# Reading a nanobody interface, mutation by mutation

The starting design is a 122-residue nanobody (VHH) modelled against a mostly helical, hydrophobic patch of its target, a tRNA(Ile)-lysidine/2-thiocytidine synthase N-terminal domain-containing protein from Clostridia.

Starting design: DVQLVESGGGLVQPGGSLRLSCAASGFTFSTYIMGWFRQAPGKEREFIGAIQWKGSTAFYAVSVKGRFTISRDNSKNTLYLQMNSLRPEDTAVYYCAAIEFSPSGGGIKLYWGQGTLVTVSS

Target: MKMQRLLSYVRRAVQDYDMIQDGDRIAVGISGGKDSLTLLMALKGLQRFYPKKFEIEAVTVSLGFEGMDFSPIQKFCDELGVHYSIVDTQIGEIIFDARKEKNPCALCSKMRKGALNNKVEELGCNKIALGHNRDDVIETFFMSLFYEGRIHCFSPYTFLSKKKIASIRPLIYVPEKDVIGFARKQGLPIVKNKCKADGNTKREEIKNFMKSMGKDFDYFEETVFSAIKRSELEGWGEMNEFLRTGKQ

Predicted structure:
């Protein structure tokens, strides 16, 4: 996928959900994976021509694992002209060494989010950009359906009234395969995850389910995503419920 | 009206087998994703498995894989659940479900049957 196609996806999502306003200061959470690095590059590219003026900060929350090196990401941010901050924490040590948590990924996510939110506030940012792609939307929908028995997914735009910060997801239109291809073609400085609890078997099962459903129908994922976009799920409809459904 | 009606539930001994059926009406059966769920007393609804509309591939929850088989007959508008090597923990109300994806209509709809009770007890 070329840069122009990535920006086309991102611009459409940002416009459809009104994600960016004049004066926004947007923090991009940099995990070192393909999605967060692609997101940073996309927002920097969008900044050049999008009609709203906004500023970008890049932030990594370090779990404190031994041997983690963020210098390739620092260099990448320097080349983009984006200020990069690293929040040093002891989260990895707390979760795996001291506490022996039964659900370490859930606690890790909560602690990382808290640390990120604090840094975002310190930097004067009013928005956080997250690197969820189209596949993450579909997978979360099926995880909710199969493991909770309900129709649910995260929203493209979420306001956190307690912190007065909004979360935005500008990559939701981009298929994961296209993010992978973009990251490879651009030679993005991917930093491998050293988390010992890496690997979500429930999400892997959903990926396998989606592959099996698409065997005979090349457009299965597009069909599901289009249905999600036009659904009554919170934050997803292009228009409010009564304008889209007219009957419910 | 979309209707899903389960049948075939009952009392069975551990190690036994049962076959559940789900009769569907009020929609084009071959254009839906069909699935089975169950709910034990005092527990949340648990996904059992799903089958694509052509019936060539089924997906199963780990708890039932190898023991349960989902099939469908689109000419009869019927979904099946073959349950083998039944255990007391399989005791539940079993629900048939249909998932409609309508990009131009109302988006996503999930239809449930009324359920059929399966009791596994000696």
């Amino acid at each position: 996928m070329k840069m122009q196609r990535l920006l086309s996806y991102v611009r459409r999502a940002v416009q459809d959900y009104d994600m960016i306003q004049d004066g926004d200061r947007i923090a991009v959470g940099i995990s070192g994976g393909k999605d967060s690095l692609t997101l940073l590059m996309a927002l920097k590219g969008l900044q050049r021509f999008y009609p709203k003026k906004f500023e970008i900060e890049a932030v990594t929350v370090s779990l404190g694992f031994e041997g983690m090196d963020f210098s390739p990401i620092q260099k990448f941010c320097d080349e983009l002209g984006v200020h990069y901050s690293i929040v040093d924490t002891q989260i990895g040590e707390i979760i795996f060494d001291a506490r022996k948590e039964k659900n370490p990924c859930a606690l890790c996510s909560k602690m990382r989010k808290g640390a990120l939110n604090n840094k975002v506030e310190e930097l004067g940012c009013n928005k956080i950009a997250l690197g969820h792609n189209r596949d993450d939307v579909i997978e979360t929908f099926f995880m909710s359906l199969f493991y909770e028995g309900r129709i649910h997914c995260f929203s493209p735009y979420t306001f956190l009234s307690k912190k007065k910060i909004a979360s935005i997801r500008p990559l939701i239109y981009v298929p994961e395969k296209d993010v992978i291809g973009f990251a490879r073609k651009q030679g993005l400085p991917i930093v491998k995850n050293k988390c010992k609890a890496d690997g979500n078997t429930k999400r892997e099962e959903i990926k396998n389910f989606m592959k099996s459903m698409g065997k005979d129908f090349d457009y299965f994922e597009e069909t599901v995503f289009s249905a999600i976009k036009r659904s009554e799920l919170e934050g997803w409809g292009e228009m409010n419920e009564f304008l889209r459904t007219g009957k419910q | 009206d979309v209707q899903l009606v389960e049948s075939g539930g009952g009392l069975v001994q551990p190690g036994g087998s049962l076959r559940l059926s789900c009769a569907a009406s009020g929609f084009t059966f071959s254009t839906y994703i069909m699935g089975w769920f169950r709910q034990a007393p005092g527990k949340e609804r648990e996904f059992i498995g799903a089958i694509q509309w052509k019936g060539s591939t089924a997906f199963y929850a780990v708890s039932v894989k190898g023991r349960f088989t989902i099939s469908r007959d689109n000419s009869k508008n019927t979904l099946y659940l073959q349950m083998n090597s039944l255990r007391p923990e399989d005791t539940a109300v079993y629900y048939c479900a249909a998932i409609e994806f309508s990009p131009s209509g109302g988006g996503i709809k999930l239809y449930w049957g009324q359920g059929t009770l399966v009791t596994v007890s000696s």

Numbering is sequential along each chain, with no antibody scheme, and residues belong to the binder unless marked as the target's. In CDR3, Phe101 and Ile108 share target Phe141 and Ala227, while Leu110 rests on target Leu145 and Ile151. Framework Phe37 and Phe47 meet target Phe146, CDR1 Ile33 meets target Phe220, and CDR2 lies along the target from Glu205 to Phe217.

All structures and binding effects here are computed, not measured.

## Design 1

Q: What does F59P + G106S + L110A do to the starting design?

A: Predicted binding is weaker. In CDR2, Pro59 still meets target Glu205 and Phe209, though without an aromatic ring. In CDR3, Ser106 only grazes the target and Ala110 loses target Leu145. Smaller side chains may cost more than a new contact between Ala58 and target Phe209 repays.

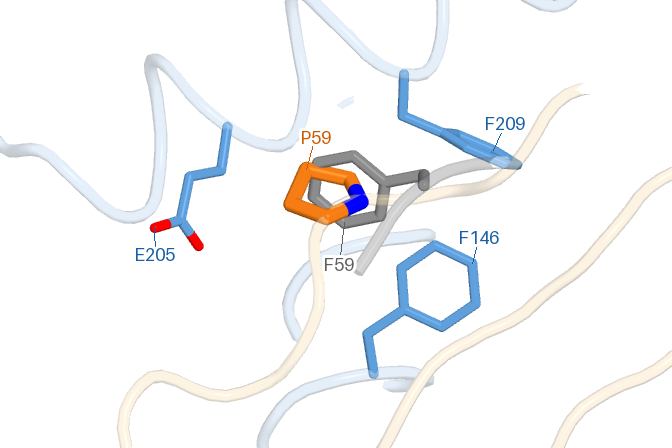
F59P beside target Phe146, Glu205 and Phe209, with the old side chain gray, the new one orange and target residues blue. Each close-up shows one of several predicted models, with close polar atoms joined by dashes; the text counts only contacts that most of the models share.

## Design 2

Q: How does G106N + I108Y + L110Y fare?

A: It is strongly disfavored by the calculation, and the nanobody cannot be placed reliably. Ile108 had nestled among target Phe141, Ile151, Ala227 and Ile228. Tyrosine may crowd that site, although the three CDR3 mutations cannot be judged separately.

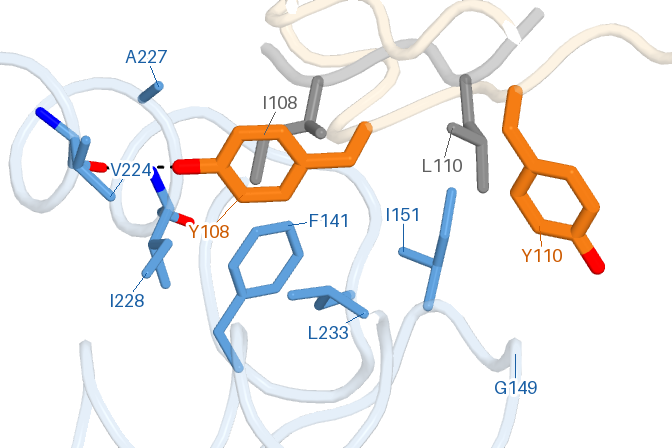
I108Y + L110Y near target Phe141, Ile151, Ala227 and Ile228.

## Design 3

Q: What follows from S56T + F101I + G107R?

A: Predicted binding is about the same, so the mutations are not kept. In CDR2, Thr56 gains a hydrogen bond to target Asp216. Ile101 retains target Phe142 and Val224 but loses target Phe141 and Ala227, and Arg107 finds no lasting partner. Gains and losses may cancel.

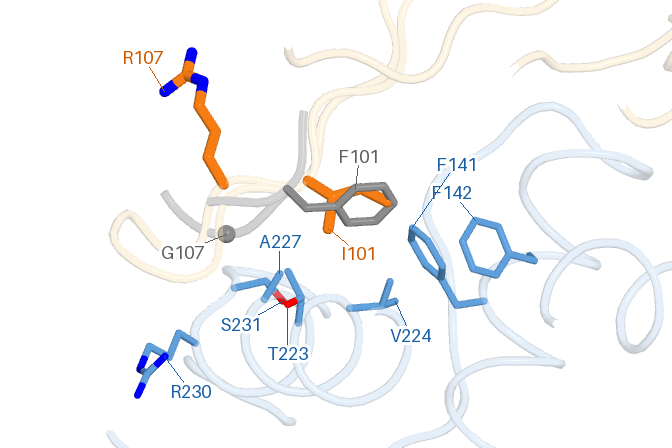
F101I + G107R near target Phe141, Phe142, Val224 and Ala227.

## Design 4

Q: How does S56G + K109F + L110I compare?

A: It is predicted to bind worse. Gly56 gives up a faint contact with target Asp216, Phe109 brushes target Ile151, and Ile110 keeps leucine's partners. These small contact changes do not explain the result.

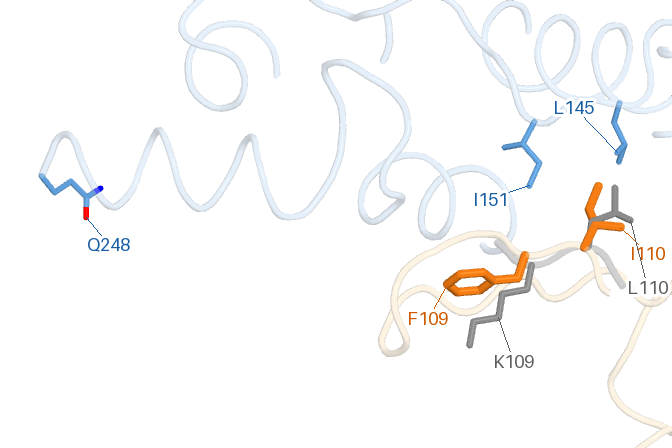
K109F + L110I with target Leu145, Ile151 and Gln248.

## Design 5

Q: What is the effect of Q52H + K54N + I108Q?

A: The predicted effect is strongly negative, leaving the binding geometry uncertain. In CDR2, Gln52 had rested on target Met213 and Lys54 on target Phe217. A polar amide in Ile108's hydrophobic site is a plausible cause, but either CDR2 mutation could contribute.

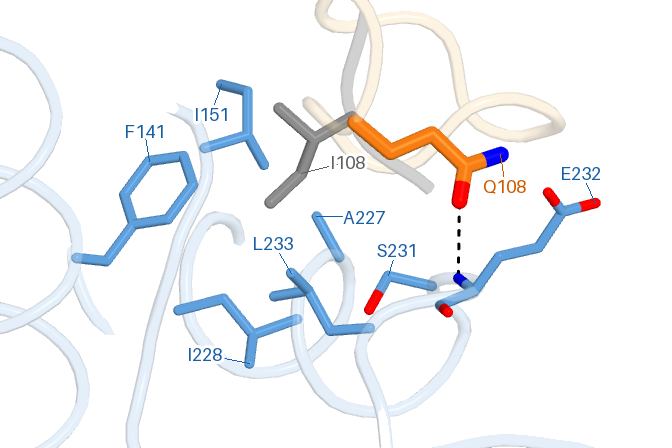
I108Q among target Phe141, Ile151, Ala227 and Ile228.

## Design 6

Q: What happens with Q52L + F101R + P103V?

A: Predicted binding is much weaker, and no dependable complex emerges. Phe101 had lain against target Phe141, Phe142, Val224 and Ala227, a setting that probably suits charged arginine poorly. Replacing Pro103, whose backbone hydrogen bond reached target Arg230, may also loosen CDR3.

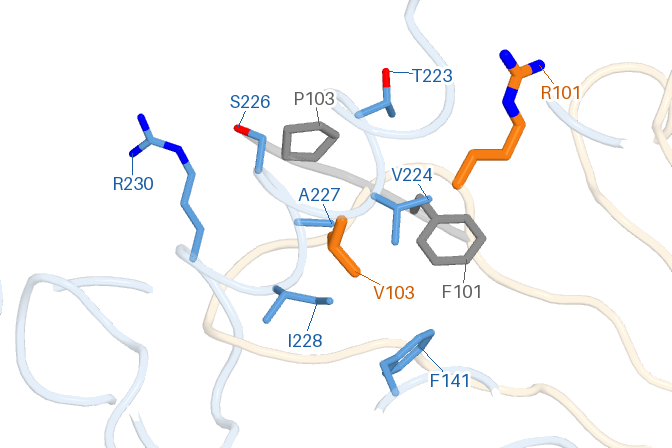
F101R + P103V laid onto the earlier design's pose, near target Phe141, Val224, Ala227 and Arg230.

## Design 7

Q: How does W53Y + F101T + G105D fare?

A: It is computed to be highly unfavorable, with no trustworthy placement. Neither Trp53 in CDR2 nor Gly105 in CDR3 had consistently touched the target, so suspicion falls on trading Phe101's ring for small, polar threonine.

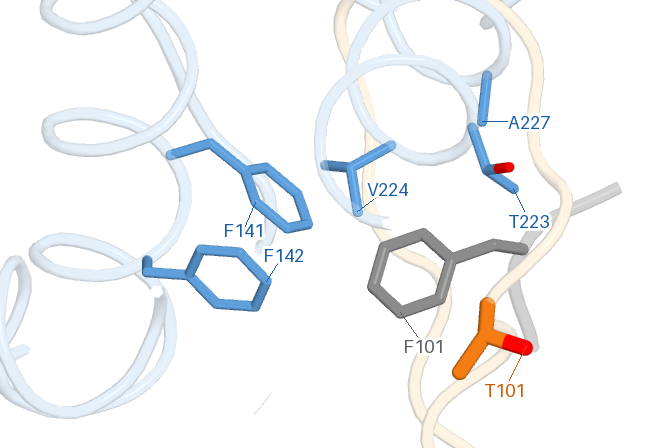
F101T overlaid on the earlier design's pose, near target Phe141, Phe142, Val224 and Ala227.

## Design 8

Q: What does L110N do alone?

A: The design is predicted to bind far worse. Asn110 keeps target Ile151 but loses target Leu145. Asparagine resembles leucine in shape, so the likely cost is burying a polar amide against hydrocarbon side chains that cannot hydrogen-bond to it.

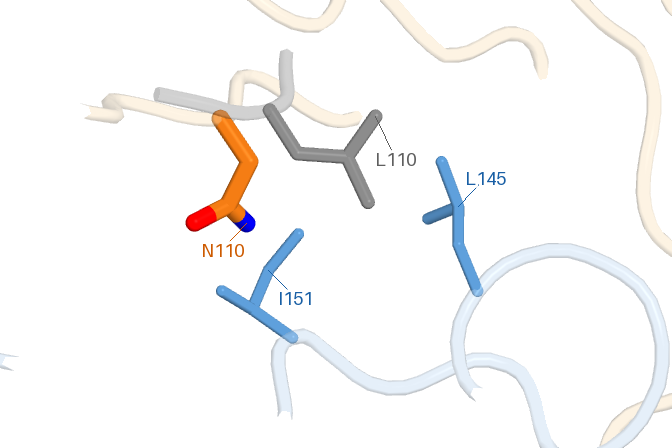
L110N beside target Leu145 and Ile151.

## Design 9

Q: What does A58P do alone?

A: Predicted binding is stronger, making this the best design so far. Neither alanine nor proline at this CDR2 position holds a target contact, but neighboring Phe59 now also reaches target Asn208. Proline restricts the backbone and may help position that ring. A58P is carried forward.

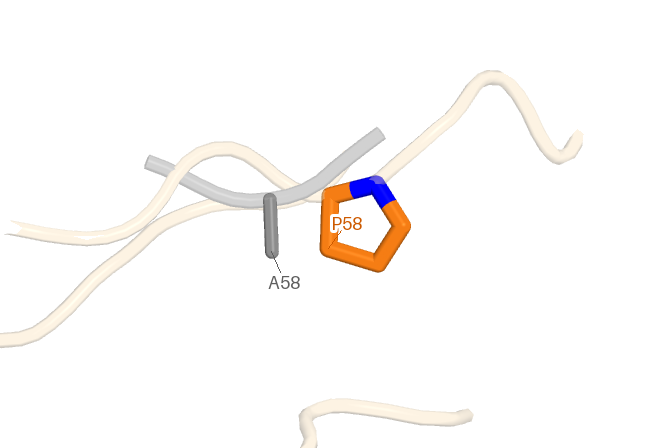
A58P, with no target residue close enough to be drawn.

## Design 10

Q: What comes of adding S56R + F101L + P103N?

A: The predicted effect is roughly neutral, and the mutations are dropped. Arg56 makes a backbone hydrogen bond with target Asp216, which Thr57 now bonds to as well. Leu101 holds target Val224 and Ala227, and Asn103 preserves the backbone bond to target Arg230. Position 101 appears to accept a sizable aliphatic side chain.

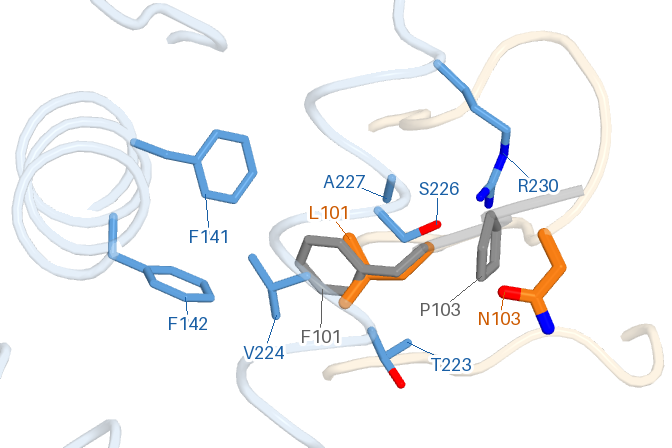
F101L + P103N near target Phe141, Val224, Ala227 and Arg230.

## Design 11

Q: How does T57V + I108F + L110D compare?

A: It is heavily disfavored by the calculation, which settles on no reliable arrangement. Aspartate brings charge to Leu110's nonpolar site, phenylalanine may overfill Ile108's, and valine removes Thr57's hydroxyl. The L110N result makes aspartate a likely contributor.

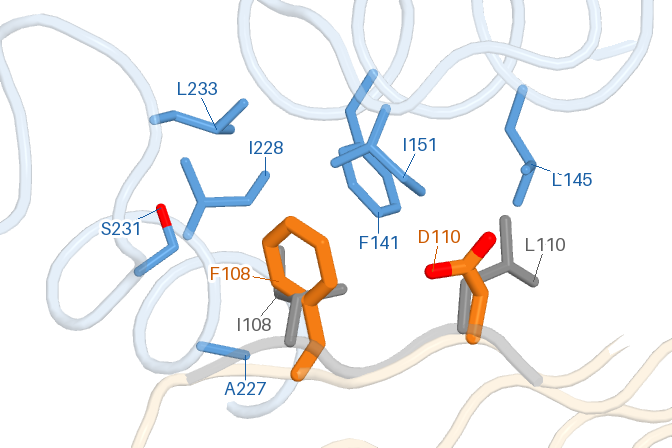
I108F + L110D near target Phe141, Leu145, Ile151 and Ile228.

## Design 12

Q: What is the effect of S56G + F59W + L110Y?

A: Predicted binding is essentially unchanged, so the best design so far stands. Gly56 makes no lasting contact, Trp59 keeps target Asn208, Phe209 and Ser212, and Tyr110 loses target Leu145. New contacts may compensate: Phe47 forms a backbone hydrogen bond with target Phe146, and Trp53 meets target Phe217.

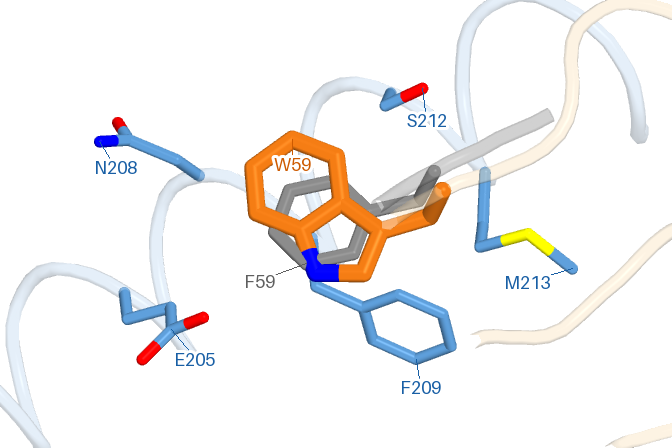
F59W beside target Glu205, Asn208, Phe209 and Ser212.

## Design 13

Q: What happens with Q52Y + I99L + G107I?

A: It is computed to be favorable and becomes the best design so far. Gln52 had touched target Met213 and Phe217, whereas Tyr52 lies against target Asp216 and Phe217, possibly benefiting from aromatic packing. In CDR3, Leu99 adds target Phe142, while Ile107 has no stable partner.

Elsewhere, Thr57 hydrogen-bonds to target Asp216, Trp112 reaches target Gly149, and Phe101 releases target Phe141 and Phe142. All three mutations are carried forward, and none can take sole credit.

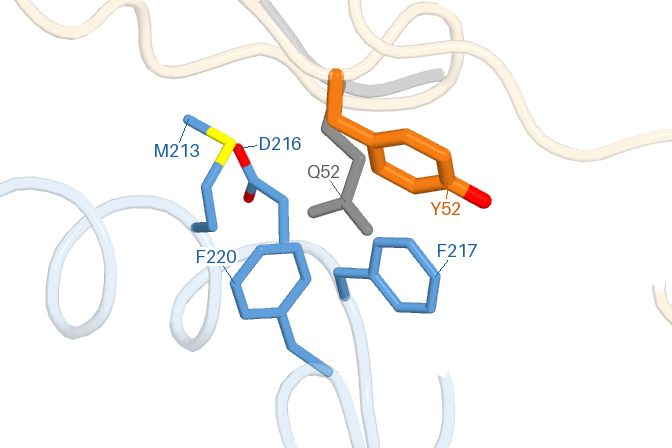
Q52Y beside target Met213, Asp216, Phe217 and Phe220.

## Design 14

Q: What follows from T31V + I33M + L110E?

A: The design is predicted to bind much worse, and its position on the target is unresolved. In CDR1, Thr31 had met target Phe217, and Ile33 target Phe209 and Phe220. Those contacts may suffer, but glutamate also fits the pattern of poorly tolerated, strongly polar residues at 110.

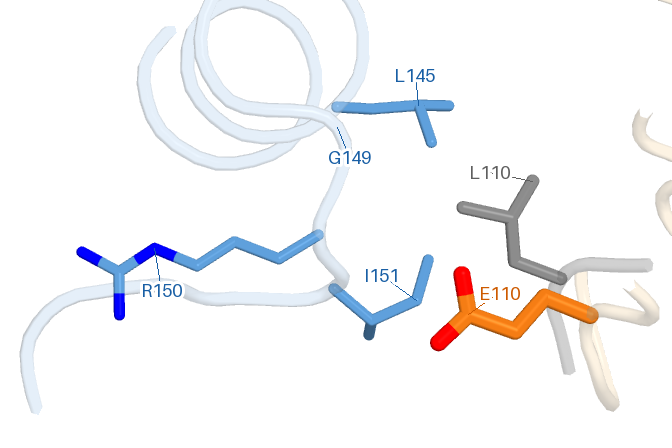
L110E near target Leu145, Gly149, Arg150 and Ile151.

## What this target wants

Design 13 is the best overall. It carries Q52Y + A58P + I99L + G107I, has a confidently modelled interface, and is predicted to bind far better than the start.

Final design: DVQLVESGGGLVQPGGSLRLSCAASGFTFSTYIMGWFRQAPGKEREFIGAIYWKGSTPFYAVSVKGRFTISRDNSKNTLYLQMNSLRPEDTAVYYCAALEFSPSGGIIKLYWGQGTLVTVSS

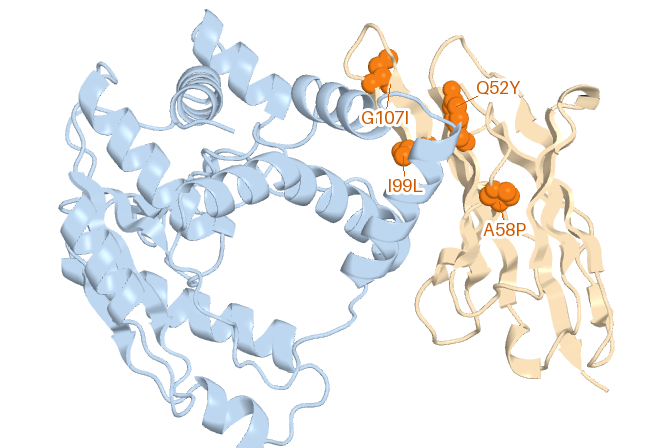
The final complex, with the target pale blue, the binder pale orange and side chains that differ from the start as orange spheres.

The predictions favor a hydrophobic CDR3, with Leu99, Phe101, Ile108 and Leu110 together covering target Phe141, Phe142, Leu145, Ile151, Val224, Ala227 and Ile228. Leucine at 110 has the most direct support, and 101 appears to tolerate leucine or isoleucine. Framework Phe37 and Phe47, never varied, cover target Phe146.

In CDR2, they favor proline at 58. The best design pairs it with aromatic rings at 52 and 59, against target Phe217 and Phe209 respectively, and with hydrogen bonds from Ser56 and Thr57 to target Asp216.

They disfavor asparagine at 110. On the less direct evidence of combined mutations, they also disfavor acids at 110, arginine or threonine at 101, and aromatic or polar replacements for Ile108.